The target was an HTH AraC/XylS-type domain-containing protein from an unclassified Paenibacillus, and the sequence used may represent only one domain of it. Its binding site was a largely helical surface bordered by loops, and the binder was a nanobody (VHH) of 120 residues.

Target sequence: MFETIAEEARNQLLHGRTFADQVYKWVTRCMPSSFPSVKDAASNFNVSVRTLQSNLKQEQATYNQLFNKARMEFAVHYLKIPHFTVGEIAYLLQFSEPSAFQSAFKRWTGLPPGQFRETCRYKQRGVPYNK

Starting nanobody sequence: EVQLVESGGGLVQAGGSLRLSCAASGFIFSNYQFYWYRQAPGKEREWVAAINVLGITSYADSVKGRFTISRDNSKNTVYLQMNSLKPEDTAVYYCNVREPFDPENPKDYWGQGTQVTVSS

Predicted starting complex, target first:
């Protein structure tokens, strides 16, 4: 009770930028060196997990939303680098297996990773896929 | 809490153009994928176009080259530019939004729709 009230007052004092934006920026700085849990995020912002989740909910966000958006951004970055295979990217982003990465990436972007990569290569060359 | 409001529908002659808008509120706009669907009388709702969080677009074969979906994150608005309209494009057009990043909290919302009527 006491800690929750103090945490809510502190969040109100962060006027001028959203709490969700701060969490997202922090998650983005941790990656790809680390992949922080909701517990790690709560510790970083000196709040309980419940308070972190409540504050994000007030902004109509969830920790998983922000975490996986960050993973998608890094996936897009790695897919533009010719030397990384889809399987290597899955490992770098801490998926248990390449098929899990492929399913998640398709859910996030609407395209499988291999097809997304081909689209990026096509646009980079400036030449139509079928001459 | 979540609202999707379509506008820009109306009556247009074949060969004409319309621009539909979908104004969105109640969520972080940039985290969502947007879709246009349409439903003609007596038919099932069919997918028309999509735009993902990266701005990548896709289209149904029946509208490729004639329709363009776009998004303006600064205005929380999705657009459907419809050119070279045909009578078979006559339908109620719906905006649909989906949250792709948190499958434990799925979000799938629909607008009320806007009527497009193309006369021959």
């Amino acid at each position: 009770m006491f800690e929750t009230i103090a945490e809510e007052a502190r969040n109100q004092l962060l006027h001028g930028r959203t709490f969700a934006d701060q969490v997202y920026k922090w998650v983005t700085r941790c990656m790809p060196s680390s992949f922080p849990s909701v517990k790690d995020a709560a510790s970083n912002f000196n709040v309980s997990v419940r308070t972190l989740q409540s504050n994000l909910k007030q902004e109509q966000a969830t920790y998983n939303q922000l975490f996986n958006k960050a993973r998608m951004e890094f996936a897009v970055h790695y897919l533009k680098i010719p030397h990384f295979t889809v399987g290597e990217i899955a490992y770098l982003l801490q998926f248990s297996e390449p098929s899990a990465f492929q399913s998640a990436f398709k859910r996030w972007t609407g395209l499988p990773p291999g097809q997304f990569r081909e689209t990026c290569r096509y646009k980079q060359r400036g030449v139509p896929y079928n001459k | 809490e979540v609202q999707l409001v379509e506008s820009g529908g109306g009556l247009v002659q074949a060969g004409g153009s319309l621009r539909l808008s979908c104004a969105a509120s109640g969520f972080i706009f940039s985290n969502y994928q947007f879709y246009w669907y349409r439903q003609a009388p007596g038919k099932e709702r069919e997918w028309v176009a999509a735009i993902n969080v990266l701005g990548i677009t896709s289209y149904a074969d029946s509208v490729k080259g004639r329709f363009t979906i776009s998004r303006d994150n600064s205005k929380n608005t999705v657009y459907l530019q419809m050119n070279s309209l045909k009578p078979e494009d006559t339908a109620v057009y719906y905006c649909n939004v989906r949250e792709p990043f948190d499958p434990e909290n799925p979000k799938d919302y629909w607008g009320q729709g806007t009527q497009v009527t193309v006369s021959s």

Residues were numbered sequentially along each chain, without an antibody numbering scheme. In the starting complex, CDR1 faced the target's Gln65 and Lys69, CDR2 lay against its Met72, Val76, Thr109 and Phe116, and CDR3 reached from its Thr62 to its Trp108. All structures and binding effects described here were computed, and none was measured. Each step introduced substitutions into the parent, meaning the best design up to that point.

In the first step, Q33R+S58A appeared to impair predicted binding. In the parent, CDR1 residue Gln33 hydrogen-bonded to the backbone of the target's Trp108, while Ser58 in CDR2 had no persistent contact. The variant could not be placed reliably on the target. A long, charged arginine may have fitted poorly beside that backbone, but the effects of the two substitutions could not be separated. The parent was kept.

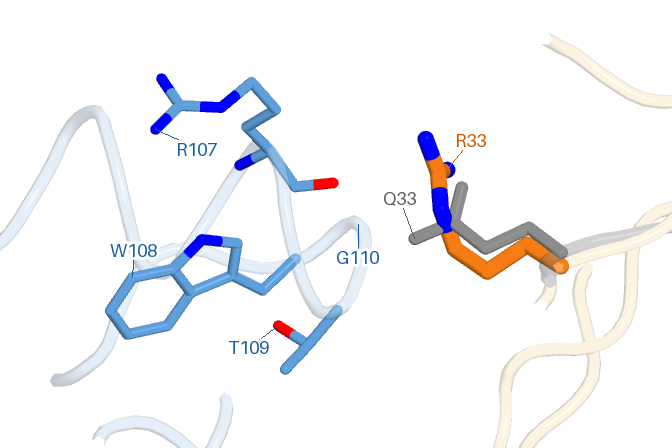
Q33R, laid onto the parent's pose near target residues Arg107, Trp108 and Thr109, with the old side chain in gray, the new one in orange and the target's residues in blue. These views use one predicted model apiece and draw its polar contacts as dashes; some don't hold up in repeat predictions, and the text doesn't count them.

With L54N+E99L, the modelled association seemed to deteriorate. Leu54 in CDR2 had rested on the target's Met72, Val76, Thr109 and Phe116, and Glu99 in CDR3 had hydrogen-bonded to its Gln65. The pair put a polar amide at a mostly hydrophobic patch and removed a hydrogen-bonding carboxylate. Either change could explain why no dependable pose emerged, and neither was retained.

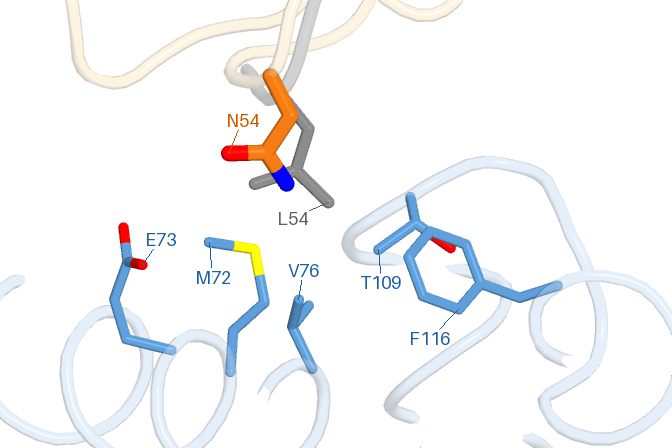
L54N, laid onto the parent's pose beside target residues Met72, Val76, Thr109 and Phe116.

In the F101N+D102N variant, predicted binding was weaker than in the parent. Phe101 in CDR3 had packed against the target's Gln65, Asn68, Lys69, Met72 and Trp108, and its backbone had bonded to Asn68. The neighboring Asp102 had hydrogen-bonded to the target's Thr62. The variant, whose position on the target was uncertain, was discarded. Loss of nonpolar bulk, loss of charge or both may have been responsible.

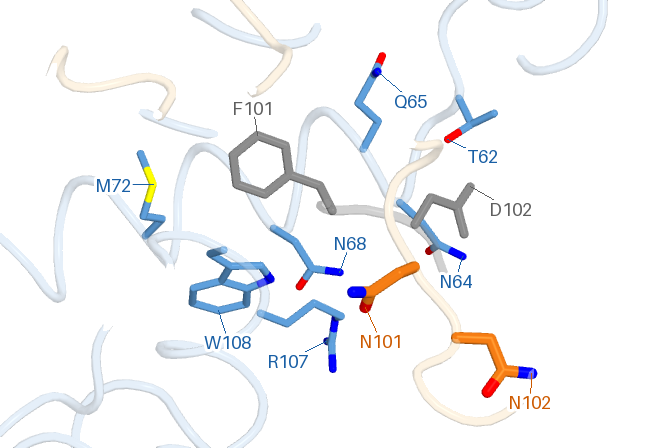
F101N+D102N, laid onto the parent's pose among target residues Thr62, Gln65, Asn68, Met72 and Trp108.

L54G was predicted to be unfavorable for binding. Glycine left no side chain to cover the target's Met72, Val76, Thr109 and Phe116, and no convincing complex was obtained. Because this substitution stood alone, it suggested that the CDR2 leucine helped anchor the nanobody, although added backbone flexibility may also have mattered. Leu54 stayed.

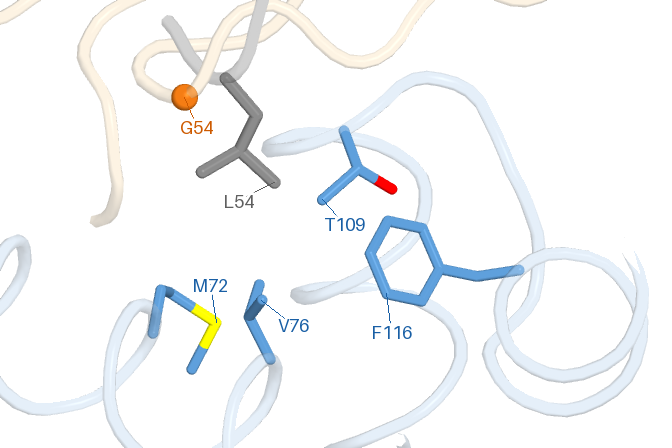
L54G beside target residues Met72, Val76, Thr109 and Phe116.

In simulations of the complex, the I56V variant was predicted to bind less favorably than the parent. Ile56 in CDR2 had leaned on the target's Phe116, whereas the variant had no well-defined binding mode. Valine is just one carbon smaller and may have lacked the reach to meet the ring. The substitution was dropped.

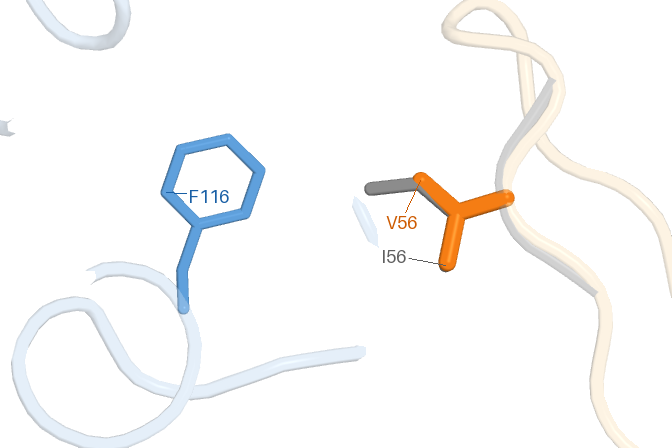
I56V, laid onto the parent's pose next to the target's Phe116.

According to the model, N31L greatly strengthened the interface. Asn31 in CDR1 had both packed against and hydrogen-bonded to the target's Gln65 and Lys69, and leucine kept only the packing. Glutamine and lysine carry nonpolar methylene groups beneath their polar tips, which leucine plausibly covered better, while exposed hydrogen bonds often gain little over those with water. This variant became the parent.

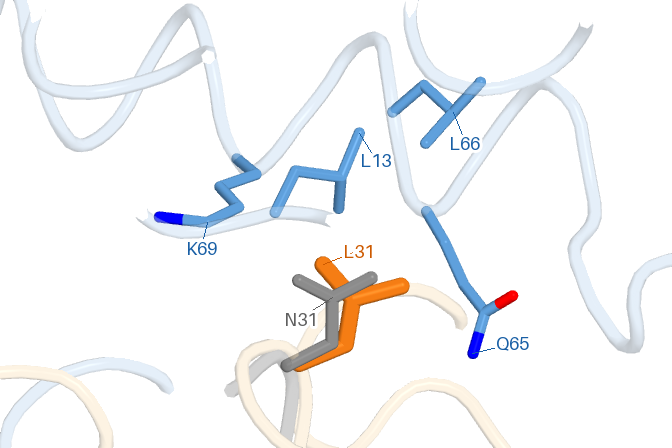
N31L with target residues Leu13, Gln65, Leu66 and Lys69.

F101L appeared to have essentially no effect on predicted binding. Leucine preserved this CDR3 position's packing against the target's Gln65, Asn68, Lys69 and Trp108, along with the backbone bond to Asn68. Contact with the target's Met72 was lost, while the binder's Ile28 gained contact with the target's Gln60. An aromatic ring therefore seemed dispensable if a sizeable hydrophobic group remained. With no advantage to the change, Phe101 was kept.

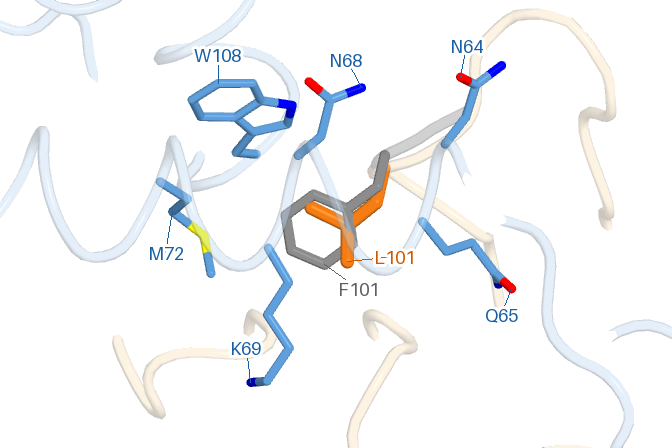
F101L among target residues Gln65, Asn68, Lys69, Met72 and Trp108.

With P100V, the computed association seemed to improve. Pro100 in CDR3 had packed against the target's Arg107 and Trp108 and made a backbone hydrogen bond to Arg107. Valine retained only the Trp108 contact, and the binder's Gln33 also lost a bond to the Arg107 backbone. The contacts did not explain the gain, though release from proline's ring constraint may have let the loop settle differently. Val100 was carried forward.

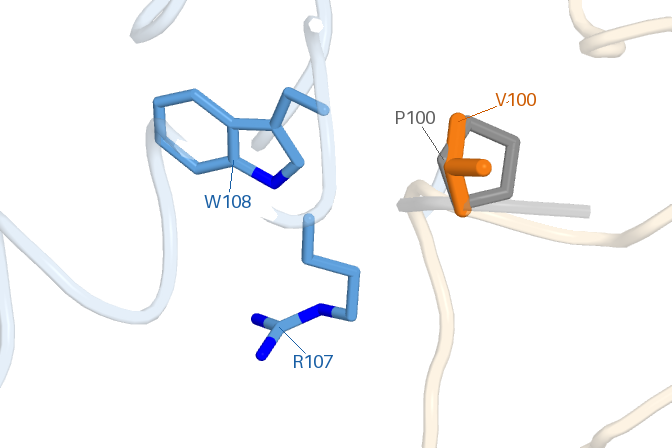
P100V next to target residues Arg107 and Trp108.

In the Y32R variant, binding was predicted to be stronger than in the parent. Tyr32 in CDR1 had hydrogen-bonded to the target's Gln65, which arginine only grazed. However, the nanobody shifted, bringing its Ile28 against the target's Arg17, Gln60 and Ala61. The benefit probably came from this repositioning more than from any contact made by the arginine. The variant replaced the parent.

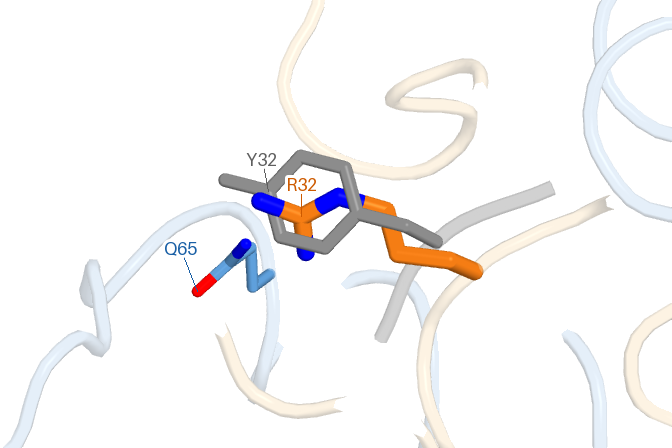
Y32R near the target's Gln65.

D108E was neutral for predicted binding. Neither aspartate nor glutamate at this CDR3 position touched the target consistently, so lengthening the side chain while keeping its charge had little to act on. The binder's Asp108 was left in place.

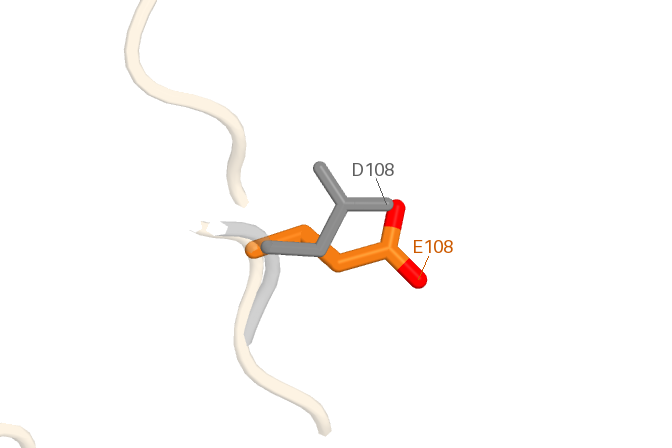
D108E, with no target residue close enough to be drawn.

In simulations, the E104D+D108E variant was predicted to bind about as favorably as the parent. Glu104 in CDR3 had only brushed the target's Asn64, whereas aspartate formed a hydrogen bond to it. Binder position 108 again stayed clear of the target. The new bond brought no evident benefit, perhaps because it merely replaced bonds to water, and the pair was not adopted.

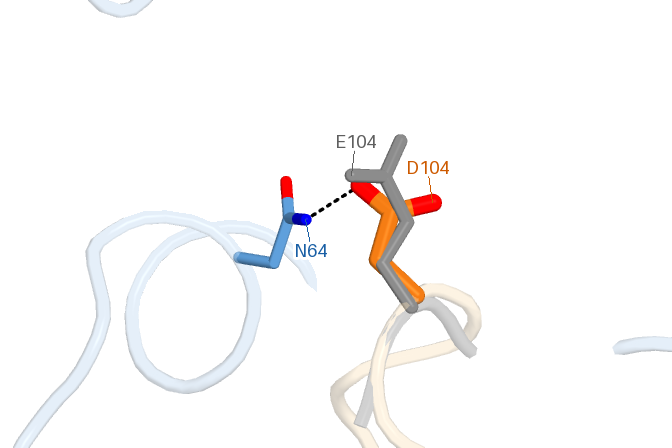
E104D beside the target's Asn64.

The model indicated that R32G+Q33N strengthened the interface. In CDR1, glycine gave up Arg32's marginal contact with the target's Gln65. Gln33 by then only skimmed the target from Arg107 to Gly110, but the shorter asparagine hydrogen-bonded to the Trp108 backbone. The binder's Leu54 also regained the target's Thr109, while its Val100 lost contact with Trp108. A better-placed amide, the removal of a bulky charged neighbor or both could account for the gain. The two substitutions entered the parent together.

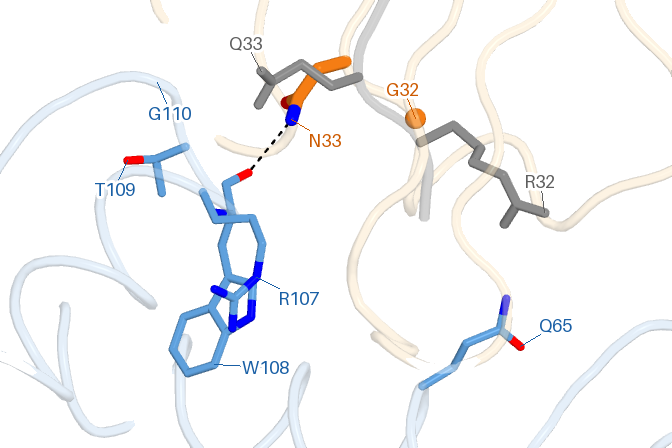
R32G+Q33N with target residues Gln65, Arg107, Trp108, Thr109 and Gly110.

I56Q appeared to leave predicted binding about unchanged. Ile56 in CDR2 now packed against the target's Leu111 and Phe116. Glutamine kept the Phe116 contact and exchanged Leu111 for a hydrogen bond to the target's Thr119. Together with the valine result, obtained in an earlier parent, this suggested that reach mattered more here than strict hydrophobicity. Isoleucine was retained.

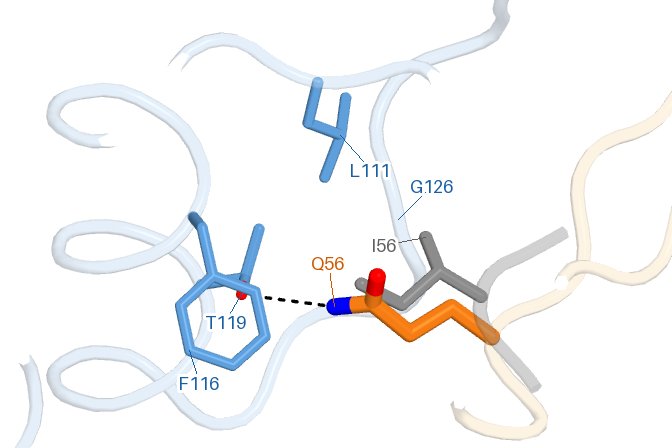
I56Q near target residues Leu111, Phe116 and Thr119.

With G26V, the modelled association seemed to deteriorate sharply. Gly26 in CDR1 had lightly touched the target's Gln60, and valine made no lasting contact. Nearby, the binder's Phe27 lost its backbone bond to the target's Arg17, and Ile28 came away from Arg17 and Ala61. New contacts of Phe27 with the target's Ala20 and of Val100 with its Trp108 did not compensate. Glycine can adopt backbone angles that valine cannot, so the substitution probably reshaped the loop. It was rejected.

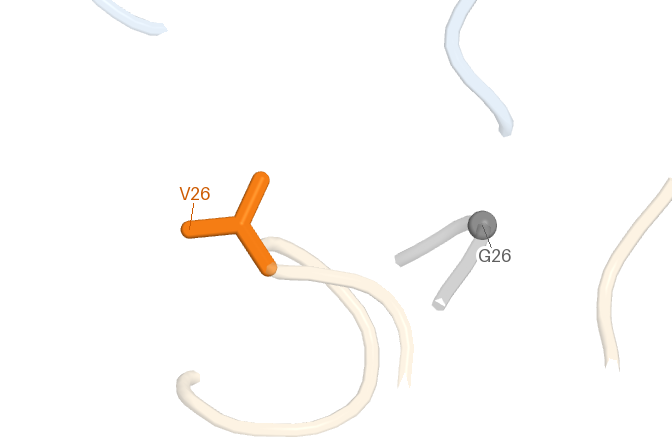
G26V, with the parent laid onto the variant's pose and no target residue close enough to be drawn.

In the V100I variant, computed binding was far weaker than in the parent. Val100 in CDR3 had packed against the target's Arg107, whereas isoleucine packed against Trp108 and made a backbone hydrogen bond to Arg107. The contacts offered no clear reason for so large a loss. They resembled those of proline, which had also fared worse than valine, so the position may be sensitive to side-chain shape. Valine remained.

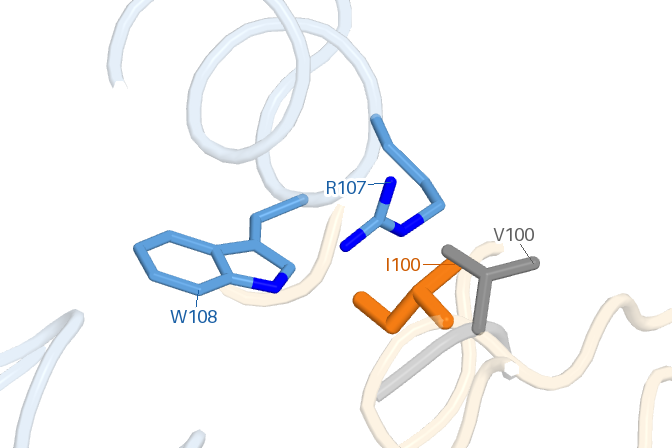
V100I next to target residues Arg107 and Trp108.

The best design overall carried N31L+Y32G+Q33N+P100V relative to the start. It was predicted to bind far better than the starting nanobody, and its interface was modelled with confidence.

Final nanobody sequence: EVQLVESGGGLVQAGGSLRLSCAASGFIFSLGNFYWYRQAPGKEREWVAAINVLGITSYADSVKGRFTISRDNSKNTVYLQMNSLKPEDTAVYYCNVREVFDPENPKDYWGQGTQVTVSS

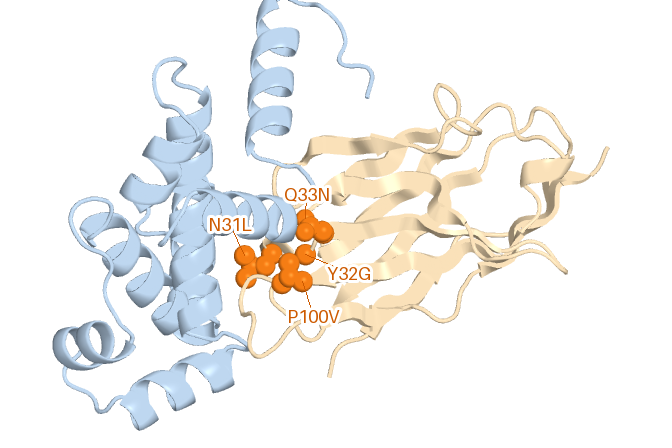
The whole final complex, with the target in pale blue, the binder in pale orange and the side chains that differ from the start as orange spheres.

Taken together, the predictions favored nonpolar packing across this target, even against polar residues. They preferred leucine at binder position 31 against the target's Gln65 and Lys69, and leucine at 54 over its Met72, Val76, Thr109 and Phe116. Position 101 accepted phenylalanine or leucine between the target's Asn68 and Trp108, and position 56 accepted isoleucine or glutamine, both able to reach its Phe116. Glycine at 32 with asparagine at 33, bonded to the target's Trp108 backbone, was favored as a pair. Gly26 appeared to keep Phe27 and Ile28 seated at the target's Arg17, and valine was the best residue tried at 100. The binder's Asn52, Glu99 and Asp102 supplied hydrogen bonds to the target's Thr109, Gln65 and Thr62, respectively, although none was tested alone. The predictions argued against stripping the side chain from 54, shortening 56, placing valine at 26 or enlarging 100 to isoleucine, and they gave little reason to pursue extra hydrogen bonds at the edge of the site.